The target is a bacterial cupin type-2 domain-containing protein. The site on it combines a short helical stretch with nearby strands and loops, and the binder is a 123-residue nanobody (VHH).

Target sequence: MAVAMALPNCCNQLNAQNMEKKSPEQTSVFPTGDKLPEMFSQYFIGQAYLARLTQNKDLNCPISNVTFEPGCRNNWHSHTGGQILIAISGKGYYQARGEAARLLLPGDIVEIPANVEHWHGAAPDSWFSHLAIECNPQTNKNTWLEPVDDKQYTEAILK

Starting nanobody: QLQLQESGPGLVKPSETLSLTCTVSGGSIDSSKYLFGWIRQPPGKGLEWIGHIYQGVNYPYNPSLENRVTISVDTSKNQFSLKLSSVTAADTAVYYCARKDADNSDPLASDVRGQGTLVTVSS

Co-folded model of the target and the binder:
Amino acid sequence: MAVAMALPNCCNQLNAQNMEKKSPEQTSVFPTGDKLPEMFSQYFIGQAYLARLTQNKDLNCPISNVTFEPGCRNNWHSHTGGQILIAISGKGYYQARGEAARLLLPGDIVEIPANVEHWHGAAPDSWFSHLAIECNPQTNKNTWLEPVDDKQYTEAILK
Amino acid sequence: QLQLQESGPGLVKPSETLSLTCTVSGGSIDSSKYLFGWIRQPPGKGLEWIGHIYQGVNYPYNPSLENRVTISVDTSKNQFSLKLSSVTAADTAVYYCARKDADNSDPLASDVRGQGTLVTVSS
């Protein structure tokens, strides 16, 4: 993951940025899926995508692949059932309210306890995708809060 | 031709839980193109959005009802349901299940709607 690592001056940096913008499907074994429905746009800054990976509801373990365009992140929010994120491709961040943001790279796992307010999304220069495992799906409810504006986002990821 | 049919009790006592099921025929509720959900029309009033699901996940709910609403999915029966807890007379309405295009931001928009079922909250 060395896109910003002093790449040769002209072509390689531009090509790397273009590949990351174009290529979550080319760098991930999981599909990007479709844009989130328009009713969800109020809960994100930027564009995110969803691919449902599991079909058997009797297993009570829904798994989706969620993909964020560079700079995209959701609002502060919480889940009464909790959630598990598994980072798959690119670079992202996770931040619980009151804590420092955490860089997420492929293979990183975040266990989000019930009712913890948090956000997550892509780094400014990278697509980001993660699996979302919905915990306690029969009773889970999501509470969406305020947006993570550019100031909060920048301060979180630069610290 | 996708069709939606509401079912459930038409009379619910105050403080109890209103429970309805929507049976979907002629199409799947697991679609990236559509949301499925519930709207209602109280007597003499306009339509009120309740909530939707998208690909089996509960998104989004009307914030004014959110704490009392649970929408669930049974894909083996191609059904989804509504539970509205702690009902009062204000919850008396015609309840419709509906399919909505994912590209339409209006929570009351629907391209397919059931016939509706009246639920009365009364002692």

Numbering is sequential along each chain, with no antibody scheme applied. At the start, the nanobody's CDRs gather around target Pro37, Glu38, Met39, Phe40 and Tyr43 and reach across to target Asp34, Leu50, Arg52 and Lys57, while the framework hydrogen bonds to target Lys141.

The structures and every effect on binding here come from a computational model, and none has been measured. Each mutant is compared with its parent, the best design up to that point.

## Mutant 1: Leu35Glu

Given Leu35Glu, the model expects greatly diminished binding. In the parent, this CDR1 leucine rests against target Pro37, whereas the mutant cannot be placed reliably on the target. A carboxylate is probably a poor partner for the nonpolar proline ring, so leucine stays.

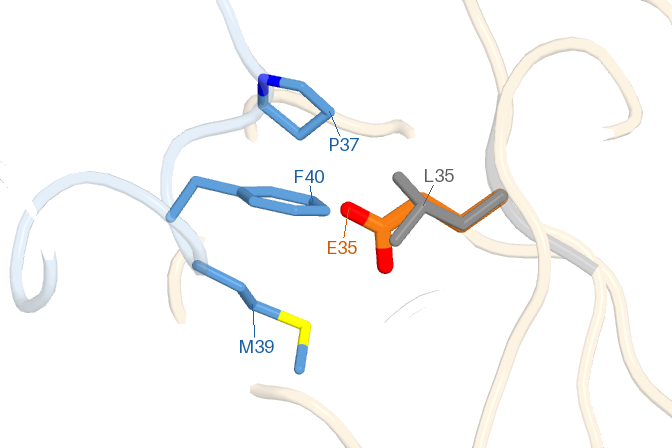
Leu35Glu laid onto the parent's pose, with the old side chain gray, the new one orange, and target Pro37, Met39 and Phe40 blue. Each close-up shows one of several predicted models, with close polar atoms joined by dashes; the text follows the consensus of the predictions, so the two can differ.

## Mutant 2: Asp30Asn/Leu35Tyr/Tyr59Phe

Asp30Asn/Leu35Tyr/Tyr59Phe seems to cut predicted affinity sharply. It removes the charge that pairs Asp30 with target Lys57, puts a bulky ring beside target Pro37, and takes the hydroxyl off a CDR2 residue that grazes target Phe40. No convincing complex emerges. Crowding at position 35 is plausible, but the three swaps cannot be separated.

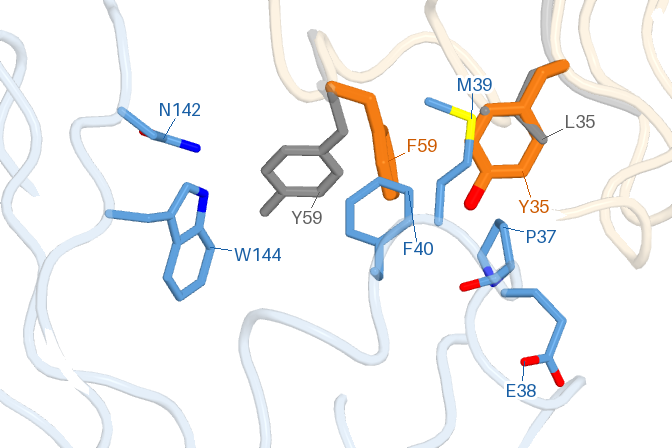
Leu35Tyr and Tyr59Phe laid onto the parent's pose, with target Pro37, Glu38, Met39, Phe40, Asn142 and Trp144.

## Mutant 3: Leu35His

If Leu35His is tested, it should come out far behind the parent. Again the model finds no dependable binding arrangement. Histidine is mostly uncharged, yet flat and polar, which suggests that the spot beside target Pro37 prefers leucine's aliphatic shape.

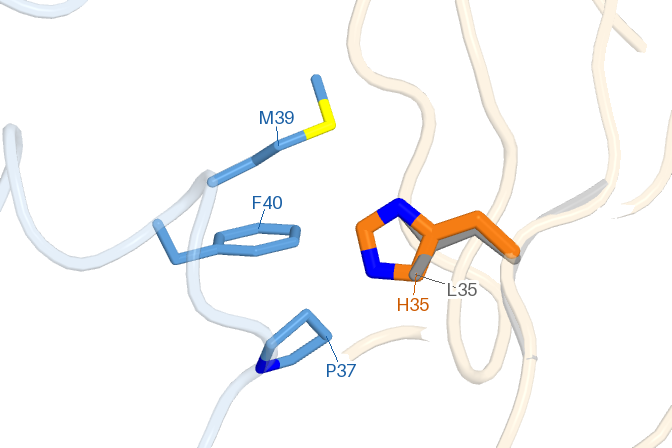
Leu35His laid onto the parent's pose, beside target Pro37, Met39 and Phe40.

## Mutant 4: Asp30Phe

The predicted outcome of Asp30Phe is no real change in binding. This CDR1 position gives up its salt bridge to target Lys57, and the new ring lies against target Arg52. Aromatic rings often pair well with arginine, so one contact may offset the other. The parent keeps Asp30.

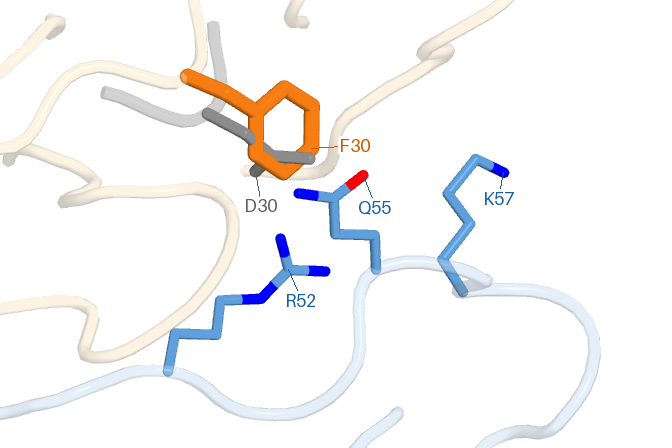
Asp30Phe with target Arg52, Gln55 and Lys57.

## Mutant 5: Pro60Leu

With Pro60Leu, the model expects much improved binding. At this CDR2 position, proline and leucine both contact target Met39, Phe40 and Tyr43, but the longer, more flexible leucine probably fills that hydrophobic patch better. Elsewhere, binder Asp30 gains a salt bridge to target Arg52, and framework Thr75 leaves target Lys57. This mutant becomes the parent.

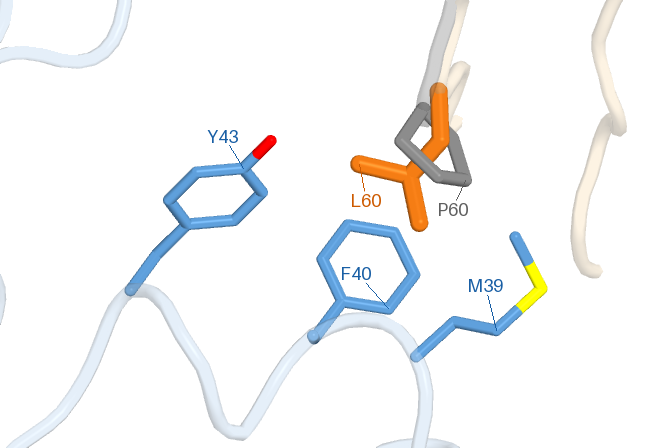
Pro60Leu with target Met39, Phe40 and Tyr43.

## Mutant 6: Ser32Gly/Tyr61His/Ala102Glu

Ser32Gly/Tyr61His/Ala102Glu appears to weaken modelled affinity severely. Gly32 loses serine's hydrogen bond to target Asp34. In CDR3, Glu102 keeps the contact with target Pro37 and the backbone hydrogen bond to target Glu38, but brings a negative charge near that same Asp34.

New contacts, including His61 against target Lys141, do not compensate. The lost bond and charge repulsion are reasonable suspects, though no swap is isolated.

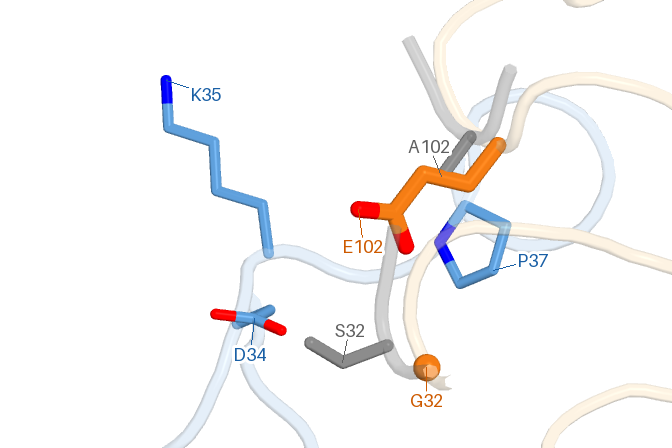
Ala102Glu and Ser32Gly with target Asp34, Lys35 and Pro37.

## Mutant 7: Tyr61Asp

Tyr61Asp should, by prediction, fall far behind the parent. Tyr61 in CDR2 has no consistent target contact, aspartate only brushes target Tyr43, and binder Tyr54 even gains contact with target Phe40. The contacts do not explain the drop, and the swap is discarded.

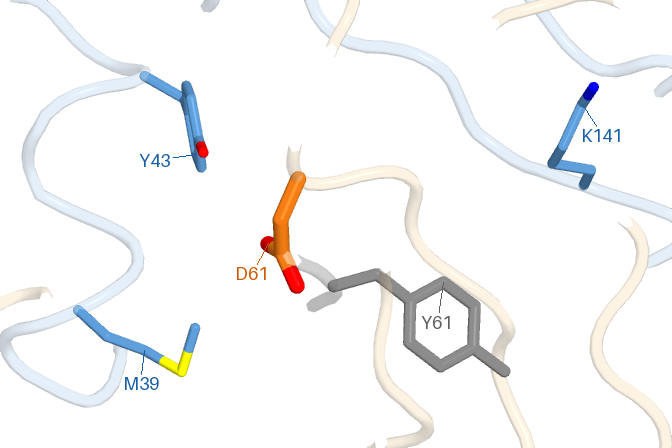
Tyr61Asp with target Met39, Tyr43 and Lys141.

## Mutant 8: Ile29Leu/Val57Leu/Asn58Tyr

The computed outcome of Ile29Leu/Val57Leu/Asn58Tyr is essentially unchanged binding. Position 29 stays off the interface. In CDR2, Leu57 retains valine's contact with target Pro62 and adds target Arg52. Where Asn58 only skims target Phe40 and Leu50, tyrosine sits against Leu50 and hydrogen bonds to target Ser64. Despite the extra contacts, the parent stands.

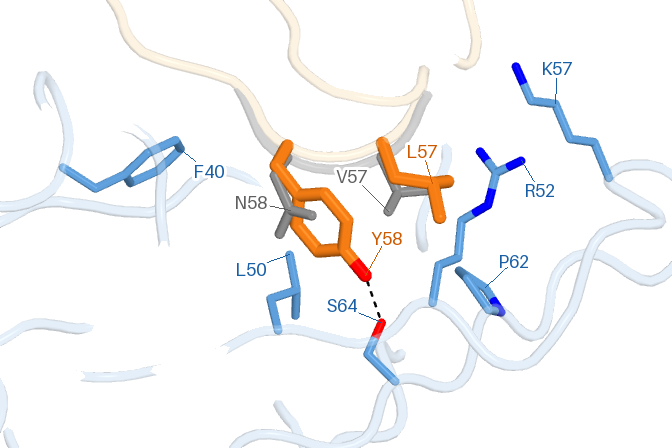
Asn58Tyr and Val57Leu with target Phe40, Leu50, Arg52, Lys57, Pro62 and Ser64.

## Mutant 9: Ile29Leu

Given Ile29Leu alone, the model expects unaltered binding. Neither isomer makes lasting contact with the target from this CDR1 position, so the swap is unlikely to be masking a large benefit in mutant 8. Ile29 stays.

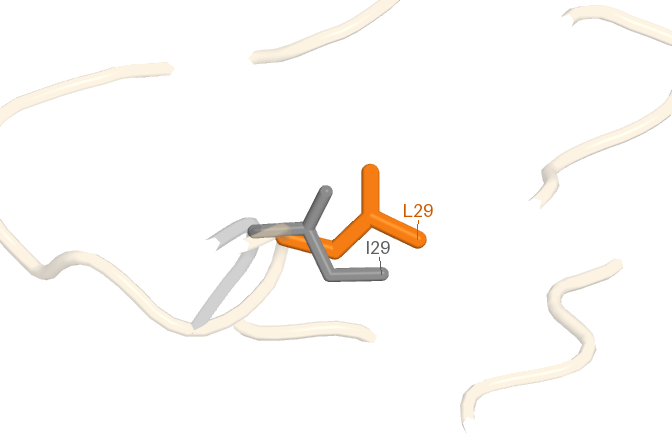
Ile29Leu, with no target residue close enough to draw.

## Mutant 10: Tyr54Val

Tyr54Val seems to diminish predicted affinity drastically. The parent's CDR2 tyrosine spans target Pro37 and Leu50, and with valine the model cannot settle on a complex. A short, branched side chain presumably cannot bridge those two nonpolar surfaces as the ring does.

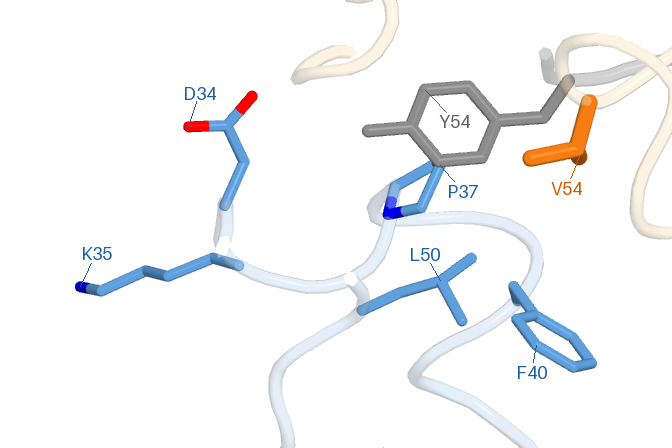
Tyr54Val with target Asp34, Lys35, Pro37, Phe40 and Leu50.

## Mutant 11: Ser32His

If Ser32His is tested, it should come out level with the parent. Histidine, also a hydrogen bond donor, preserves the bond to target Asp34, while binder Asn58 settles against target Phe40. There appears to be room for a larger donor here, but serine is retained.

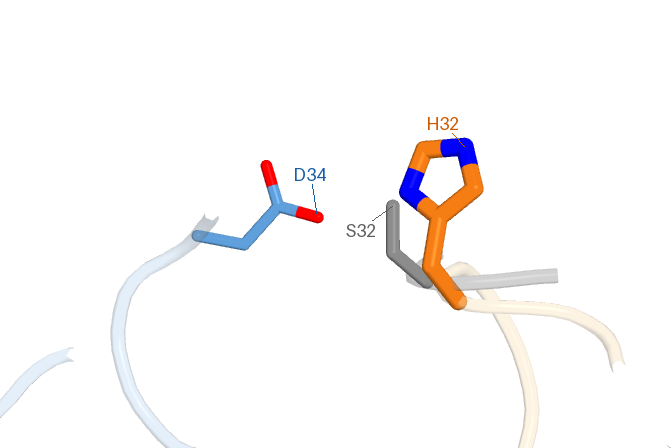
Ser32His with target Asp34.

## Mutant 12: Ser32Arg/Leu35Arg/Ser105Arg

The predicted outcome of Ser32Arg/Leu35Arg/Ser105Arg is a large loss of binding. In the parent, these positions meet target Asp34, Pro37 and Glu38, respectively. Arginine might look attractive near the two acids, yet the mutant has no trustworthy placement. Losing Leu35 could be enough, judging by mutants 1 and 3, so this says little about the other two arginines.

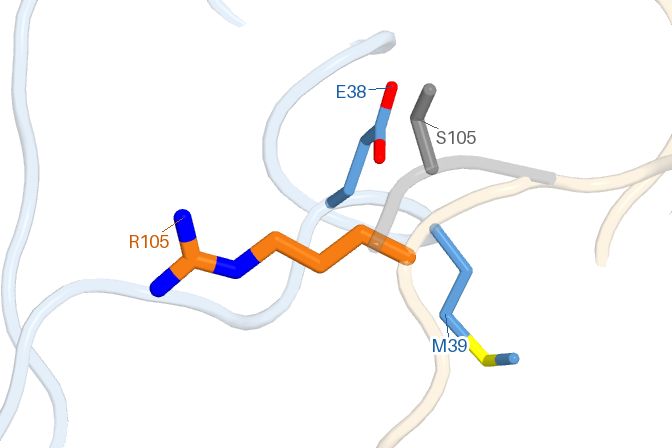
Ser105Arg with target Glu38 and Met39.

## Mutant 13: His52Met

With His52Met, the model expects binding to stay about the same. This CDR2 histidine makes only glancing contact with target Met39, whereas methionine lies against it. Binder Asn58 also engages target Phe40. Perhaps Met39 is already covered well enough by other binder residues. The swap is not carried forward.

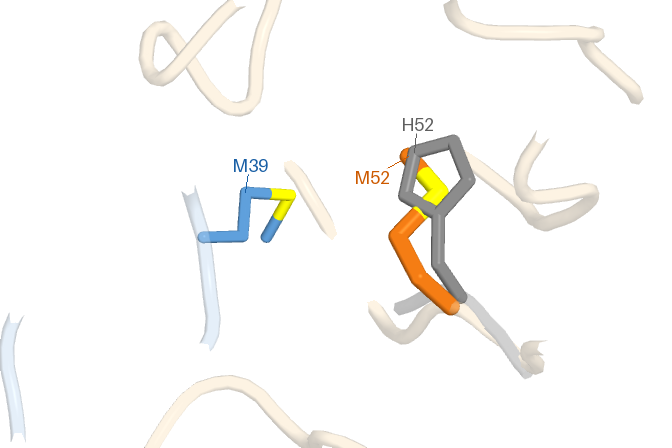
His52Met with target Met39.

## Mutant 14: Val57Leu/Asn58Tyr/Lys100Val

Val57Leu/Asn58Tyr/Lys100Val seems to enhance modelled affinity. Leu57 again reaches target Arg52 and Pro62, while Tyr58 contacts target Leu50, Arg52 and Ser64, hydrogen bonding to the serine. In CDR3, Val100 takes over lysine's contact with target Met39, which also gains binder Leu35 as a neighbour and loses framework Trp49.

Comparison with mutants 8 and 9 points toward Lys100Val, perhaps because it removes a charge beside a hydrophobic residue. It is never tried alone, however, and may need the CDR2 swaps. All three enter the new parent.

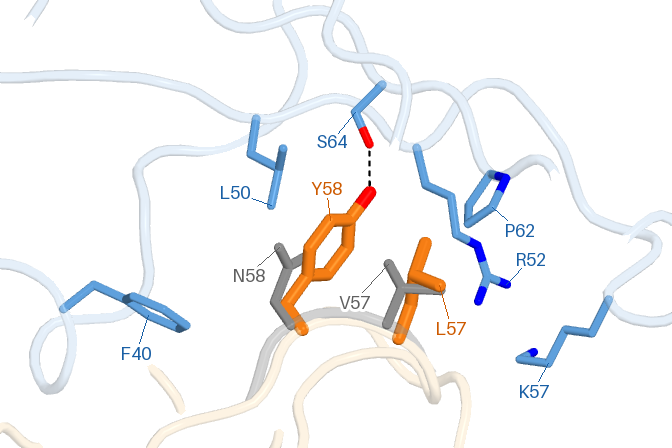
Asn58Tyr and Val57Leu beside target Phe40, Leu50, Arg52, Lys57, Pro62 and Ser64.

## Mutant 15: Asp30Ser

Asp30Ser is expected to finish level with the parent. Aspartate forms a salt bridge with target Arg52, which serine hardly reaches. Together with Asp30Phe, this suggests that a salt bridge here adds little, possibly because water competes for the charges. Asp30 remains.

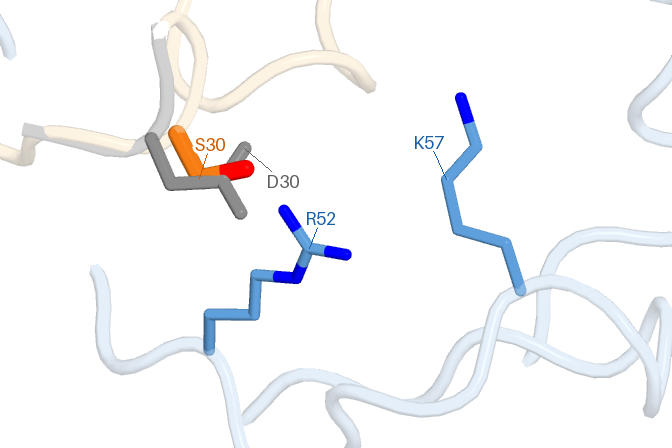
Asp30Ser with target Arg52 and Lys57.

## Mutant 16: Tyr59Ala

The computed outcome of Tyr59Ala is a gain in binding. The CDR2 tyrosine only grazes target Phe40, alanine makes no regular contact, and binder Tyr58 loses its packing against target Ser64 while keeping the hydrogen bond. These contacts do not account for the gain, though removing the ring might let the loop sit more comfortably. The swap is kept.

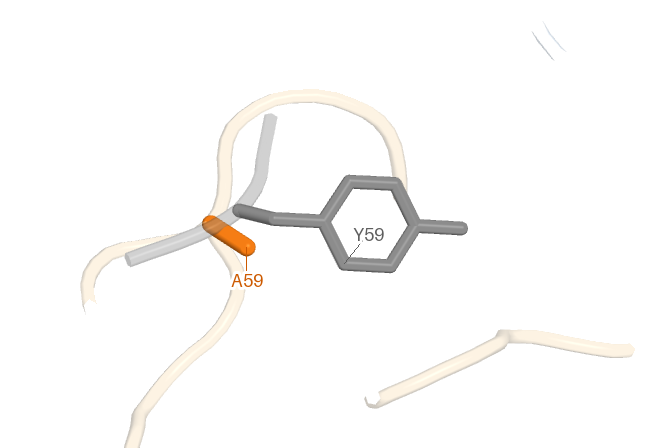
Tyr59Ala, with no target residue near enough to draw.

## What this target wants from a binder

The best design is mutant 16, which carries Val57Leu/Asn58Tyr/Tyr59Ala/Pro60Leu/Lys100Val. It is predicted to bind far better than the starting nanobody, with a confidently modelled interface.

Final sequence: QLQLQESGPGLVKPSETLSLTCTVSGGSIDSSKYLFGWIRQPPGKGLEWIGHIYQGLYALYNPSLENRVTISVDTSKNQFSLKLSSVTAADTAVYYCARVDADNSDPLASDVRGQGTLVTVSS

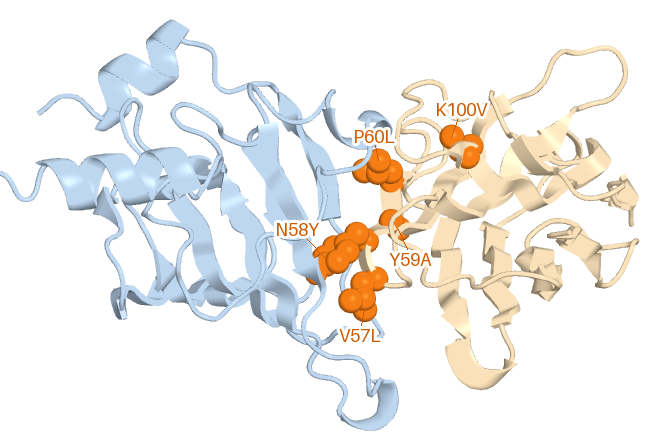
The whole final complex, with the target pale blue, the binder pale orange, and the side chains that differ from the start as orange spheres.

The predictions favor nonpolar coverage of target Pro37, Met39, Phe40, Tyr43 and Leu50. On the binder, the clearest preferences are leucine at 60, leucine at 35 and the large tyrosine ring at 54. Leu57, Tyr58 and Val100 are favored as a set, reaching target Arg52, Pro62, Ser64 and Met39, and a small alanine is preferred over tyrosine at 59.

Around that core, the modelled interface keeps a hydrogen bond donor at binder position 32 for target Asp34. Backbone hydrogen bonds link binder Gln55 to target Arg52, Ala102 to target Glu38, and framework Glu66 and Val69 to target Lys141. Binder positions 29, 30 and 52 tolerate the swaps tried singly, with no predicted gain.

The predictions argue against polar or charged residues at binder position 35, shrinking Tyr54 to valine, and aspartate at 61. More tentatively, they discourage losing the donor to target Asp34 while placing an acid beside it.